User: What is the target, and where is the site?

Reply: It is NADH:ubiquinone oxidoreductase from Hyphomicrobiales, possibly just one domain. The site combines helical surface with neighbouring loops. All structures and binding outcomes here are predicted, not measured.

User: The target sequence is: MIKAAPAAEPAASAVAESKPQLLTAARGGKGDDLELIWGVGPKLGRMLNEMGVWHFDQVAAWTPAELAWVDARLTGFKGRAVRDDWISQAKKLATGWRPESKLGDKPAN

The starting nanobody is: QVQLVESGGALVQPGGSLRLSCAASGFTISNYILRWYRQAPGKEREWVAGMLVYLGLTSYEDSVKGRFTISRDDARNTVYLQMNSLKPEDTAVYYCNVYGSRDYWGQGTQVTVSS

Here is the predicted structure of the unmutated complex.
Amino acid sequence: MIKAAPAAEPAASAVAESKPQLLTAARGGKGDDLELIWGVGPKLGRMLNEMGVWHFDQVAAWTPAELAWVDARLTGFKGRAVRDDWISQAKKLATGWRPESKLGDKPAN
Amino acid sequence: QVQLVESGGALVQPGGSLRLSCAASGFTISNYILRWYRQAPGKEREWVAGMLVYLGLTSYEDSVKGRFTISRDDARNTVYLQMNSLKPEDTAVYYCNVYGSRDYWGQGTQVTVSS
Repeated sequence: MIKAAPAAEPAASAVAESKPQLLTAARGGKGDDLELIWGVGPKLGRMLNEMGVWHFDQVAAWTPAELAWVDARLTGFKGRAVRDDWISQAKKLATGWRPESKLGDKPAN
Repeated sequence: QVQLVESGGALVQPGGSLRLSCAASGFTISNYILRWYRQAPGKEREWVAGMLVYLGLTSYEDSVKGRFTISRDDARNTVYLQMNSLKPEDTAVYYCNVYGSRDYWGQGTQVTVSS
């Protein structure tokens, strides 16, 4: 019985990443309000814009590898996009759905 | 030239059904986010339903969920809103919106639900 260790085993210790579609500027000159994604504050929103994420539909379209690519670049906020399930939130927001939060700032638990 | 043509608005009785259409020309709807909004007299325009065409995602405002269905016909470059179990509260001008690199609006179609 021969133990086979693939030469690509070091890649298995890293999360597969794929660069998502990024935009140099918001479409139509106006980005979506990314802070509507629960867990995204002003600093995170600016970081997303700076890397080229402006619209909910960009986030909604992420594959797991694309999510990993973005998450690795959220200095100080790594893990947040997975924990708060940004993709699922963005899918609803991208259709035009909006949370009813006019009376408070607390998200549904 | 880009054009959105809404149709299908009518006077119907409560419990009735209507199908609204929004035919697009000058662009392909599959590249855009498709939405329906409505505005009742004296109220702000409110979102009703949306479709992210290239991902096949749909979402609905809570008061219409289960009664309204957004759909599309890619061959006709048209988006639809099927409205069932209509209530007087659904009375409004309904607007088709195409959102993406541009933000296009139709002129609206009147839906009136009254006995």

Numbering is sequential along each chain, not by an antibody scheme. Every change is made to the binder's running best.

The first trial is S59→Y in CDR2, where serine rests against target T95. Does binding go down?

Reply: No, predicted binding goes up, and Y59 is carried forward. It touches target K92 as well as T95. The ring may add useful packing, though neighbouring contacts shift too.

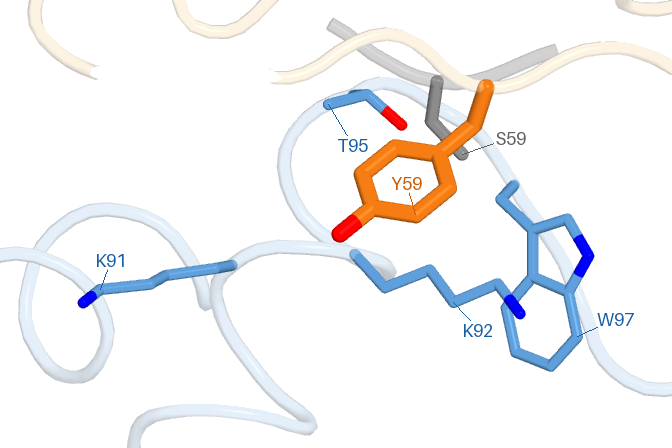
S59→Y near target K91, K92, T95 and W97, with the old side chain gray, the new orange and target residues blue. Here and below, any dashes link polar atoms that lie close in one sampled model; the text follows the consensus of the predictions, so the two can differ.

User: L55 in CDR2 lies against target K91. Would ordering L55→D give me a better binder?

Reply: Yes, a better one by prediction, so D55 stays. It forms a salt bridge with K91, suggesting that an opposite charge suits this lysine better than hydrophobic contact does.

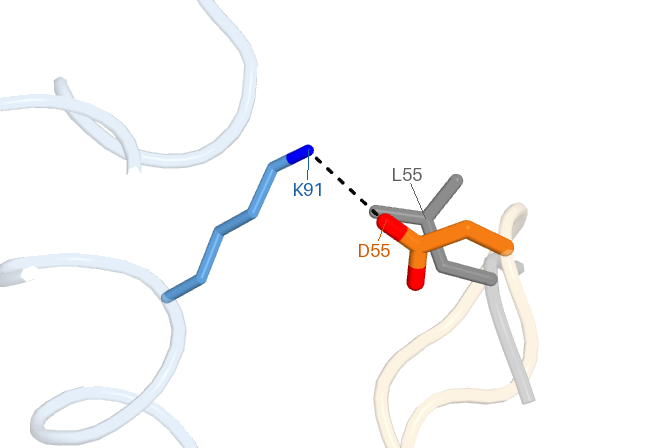
L55→D beside target K91.

User: G100 in CDR3 hydrogen-bonds through its backbone to target R27. Following G100→P, how does binding compare with the running best?

Reply: It is predicted to be far worse. Proline touches target R27 and D57, but the backbone bond disappears, and binder Y99 switches its hydrogen bond from R27 to target D32. The loop may need a shape that glycine allows.

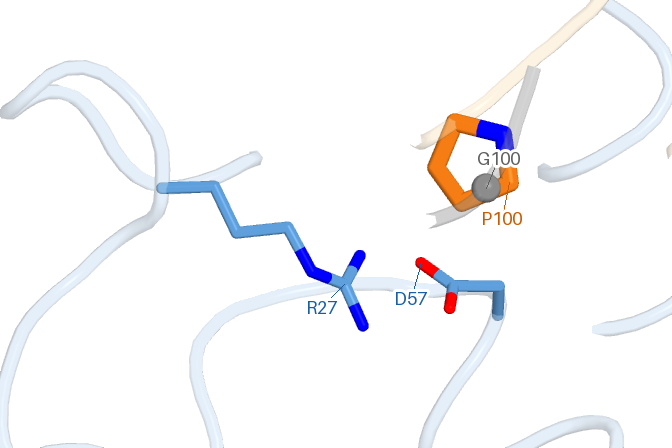
G100→P near target R27 and D57.

User: G50 in CDR2 only grazes target T95. Rate G50→F: helps, hurts or neutral?

Reply: It hurts predicted binding severely. No reliable bound arrangement emerges, perhaps because there is no room for a side chain here.

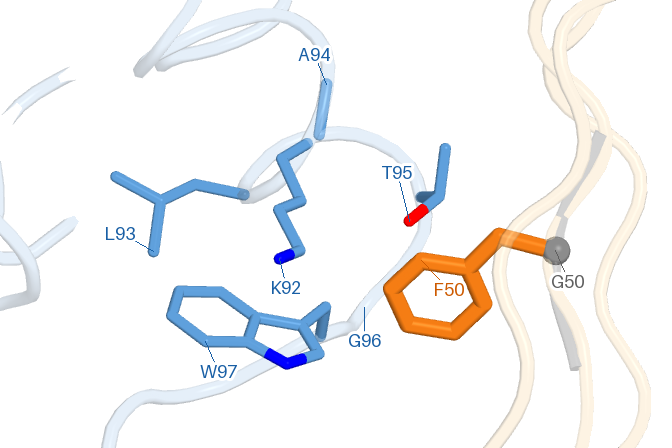
G50→F laid onto the earlier design's pose, near target K92 through W97.

User: If we introduce G100→T, replacing the glycine bonded to target R27, should we expect improvement?

Reply: No, expect a steep decline. Threonine merely brushes R27, and the backbone bond is lost again, so the trouble seems to extend beyond proline's rigid ring.

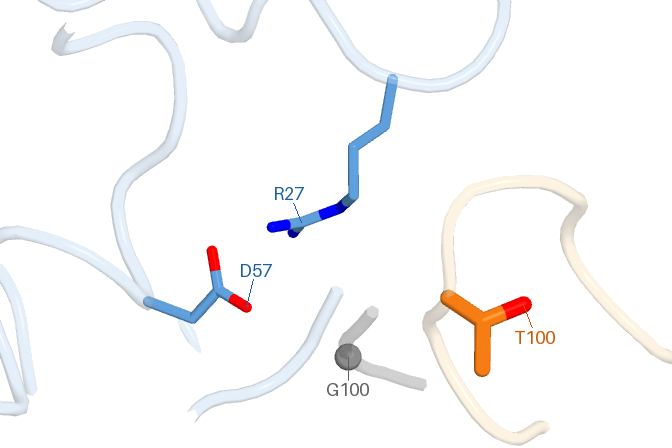
G100→T near target R27 and D57.

User: Y59 sits against target K92 and T95. After Y59→G, does binding drop?

Reply: No, predicted binding stays about level, and the running best keeps Y59. Glycine hardly reaches T95, but binder L52 gains contact with target A94, and binder L57 with target K91. These may compensate, making the ring dispensable.

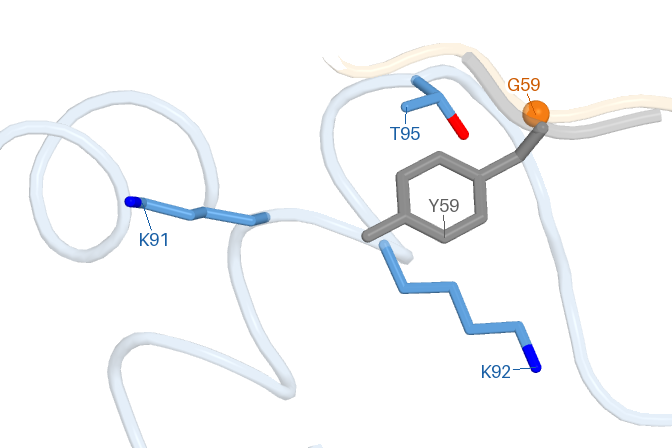
Y59→G near target K91, K92 and T95.

User: R35 in CDR1 hydrogen-bonds to the backbone of target A94 and T95 and leans on T95. Would R35→Y be a better binder to order?

Reply: No, a far worse one in the prediction, with no dependable placement on the target. Tyrosine probably cannot reproduce the bonds that arginine's long, flexible side chain offers to backbone carbonyls.

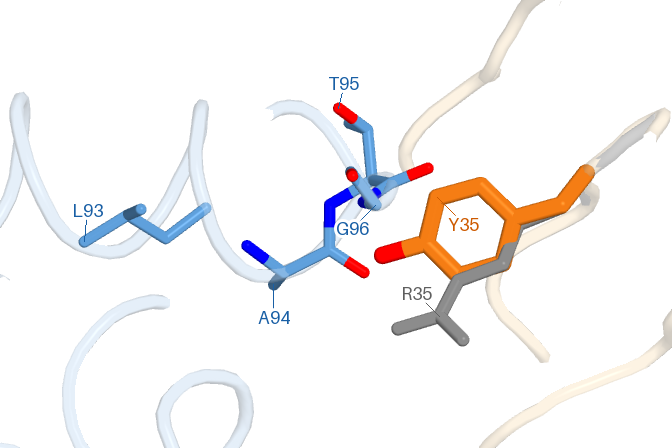
R35→Y laid onto the earlier design's pose, near target L93 through G96.

User: S101 in CDR3 just skims target R27. How does S101→Q compare with the running best?

Reply: It is predicted to bind comparably, so S101 remains. Glutamine makes equally little contact with R27, suggesting a peripheral position.

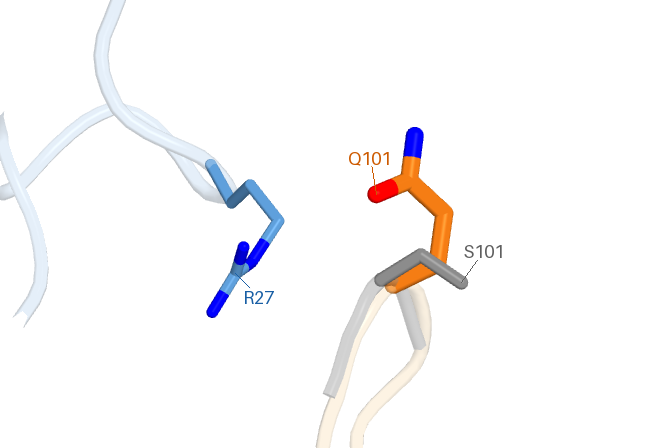
S101→Q beside target R27.

User: Y99 in CDR3 hydrogen-bonds to target R27 and packs against target D57. Does Y99→S help, hurt or do neither?

Reply: It hurts modelled binding badly. Serine holds no lasting contact with the target. It still has a hydroxyl, but presumably lacks the ring's reach and packing surface.

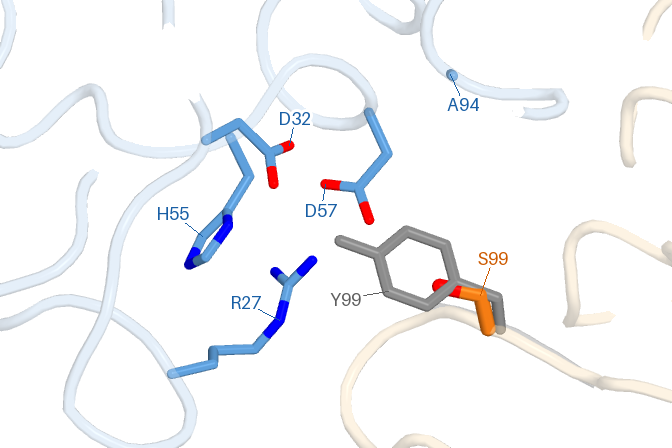
Y99→S near target R27, D32, H55, D57 and A94.

User: L52 in CDR2 contacts target K91 and T95. Should we expect L52→S to improve the binder?

Reply: No, expect no meaningful difference, and L52 is retained. Serine scarcely meets either residue, and binder D55 loses its salt bridge. Binder Y54 may offset this by bonding to the backbone of target D57 and packing against target A60 and K91.

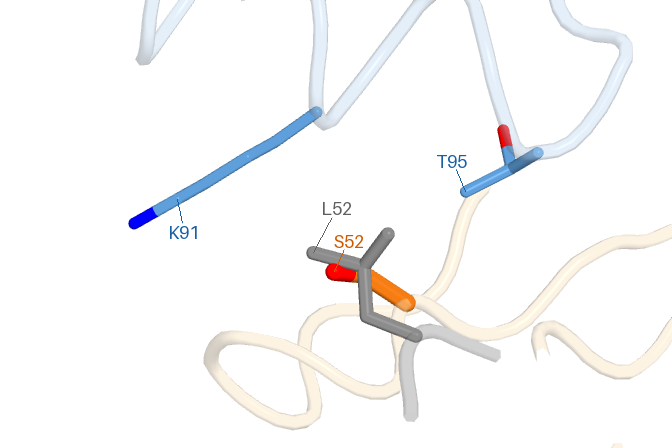
L52→S near target K91 and T95.

User: Back at G50, with its faint contact to target T95, does G50→S lower binding?

Reply: Yes, predicted binding falls sharply, and the model finds no convincing complex. Even a small side chain may crowd this spot.

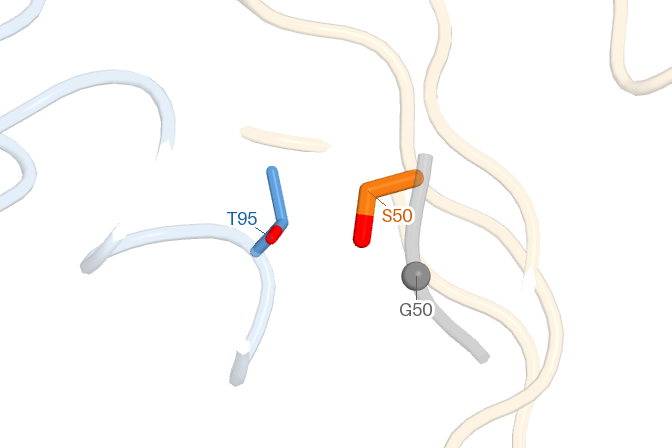
G50→S beside target T95.

User: Would ordering G50→T, at that same glycine by target T95, give me a better binder?

Reply: No, it is predicted to be much worse, again without a trustworthy pose. Phenylalanine, serine and threonine all fare alike, which points to a need for glycine's tiny size or backbone freedom.

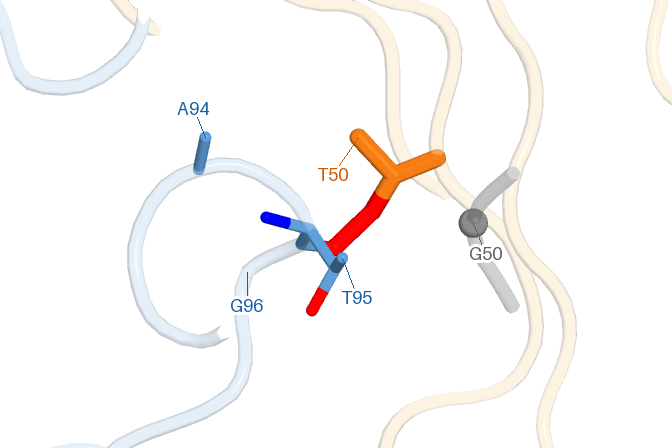
G50→T laid near target A94, T95 and G96.

User: I33 in CDR1 packs against target A94. Following I33→V, how does binding compare?

Reply: It is predicted to be worse than the running best. Valine only lightly touches target A94 and T95. Being one carbon smaller, it probably fills the space less snugly.

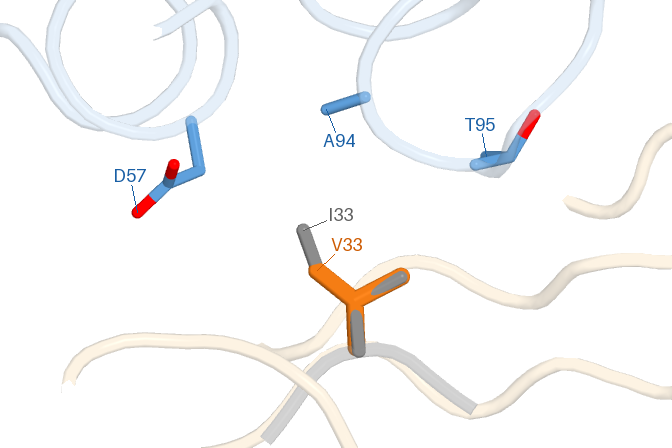
I33→V near target D57, A94 and T95.

User: Rate Y59→R, replacing the ring against target K92 and T95: helps, hurts or neutral?

Reply: It hurts predicted binding greatly. Arginine keeps both contacts and binder L52 gains target A94, while binder Y99 loses target D57. Since glycine is tolerated, losing the ring is an unlikely explanation. Positive charge near target K91 and K92 may be the problem.

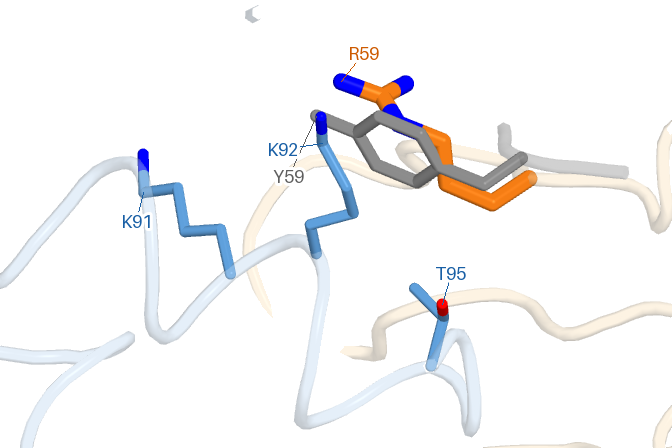
Y59→R near target K91, K92 and T95.

User: If we introduce G100→R, where the backbone bonds to target R27, should we expect a gain?

Reply: No, expect a large decline. Arginine makes only glancing contact with target D57, although binder Y99 gains a hydrogen bond to it. All three replacements lose the backbone bond to R27, which likely depends on glycine.

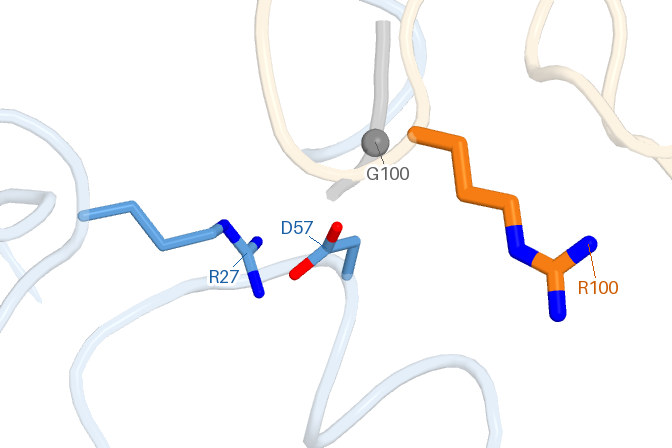
G100→R near target R27 and D57.

User: Returning to L52, against target K91 and T95, does binding go down after L52→W?

Reply: No, predicted binding rises, and W52 is kept. Tryptophan spans target A60, A61, K91 and A94. Binder Y32, I33 and V53 gain contacts with target M1, T95 and I2 respectively, while binder Y99 loses target D57. The broad ring probably covers the alanines and the lysine's hydrocarbon stem better than leucine or serine can.

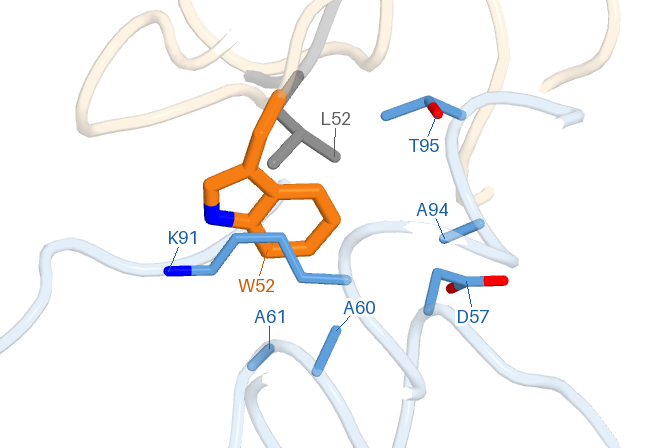
L52→W near target D57, A60, A61, K91, A94 and T95.

User: Which design is best overall?

Reply: The one combining S59→Y, L55→D and L52→W. It is predicted to bind far better than the start, with a confidently modelled interface.

Its sequence is: QVQLVESGGALVQPGGSLRLSCAASGFTISNYILRWYRQAPGKEREWVAGMWVYDGLTYYEDSVKGRFTISRDDARNTVYLQMNSLKPEDTAVYYCNVYGSRDYWGQGTQVTVSS

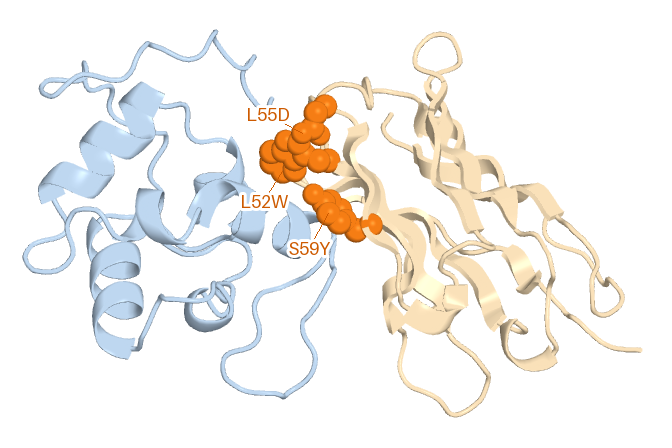
The final complex, with the target pale blue, the binder pale orange and side chains differing from the start as orange spheres.

User: What does this target want from a binder?

Reply: The predictions favor a close fit around target K91 to W97. On the binder, that means a large aromatic at 52, an acid at 55 for target K91, isoleucine over valine at 33, and R35 bonding to the target backbone. Tyrosine at 59 beats serine, though glycine matches it in a later design. Binder Y99 and G100 supply hydrogen bonds to target R27, while 101 accepts serine or glutamine.

Binder W47 also contacts target T95 to W97, and binder Y32, V53 and Y54 meet the target's N-terminus, but no trial tests them.

The predictions argue against replacing the binder's G50 or G100, shortening I33 or Y99, trading R35 for tyrosine, or placing arginine at 59 beside the target's lysines.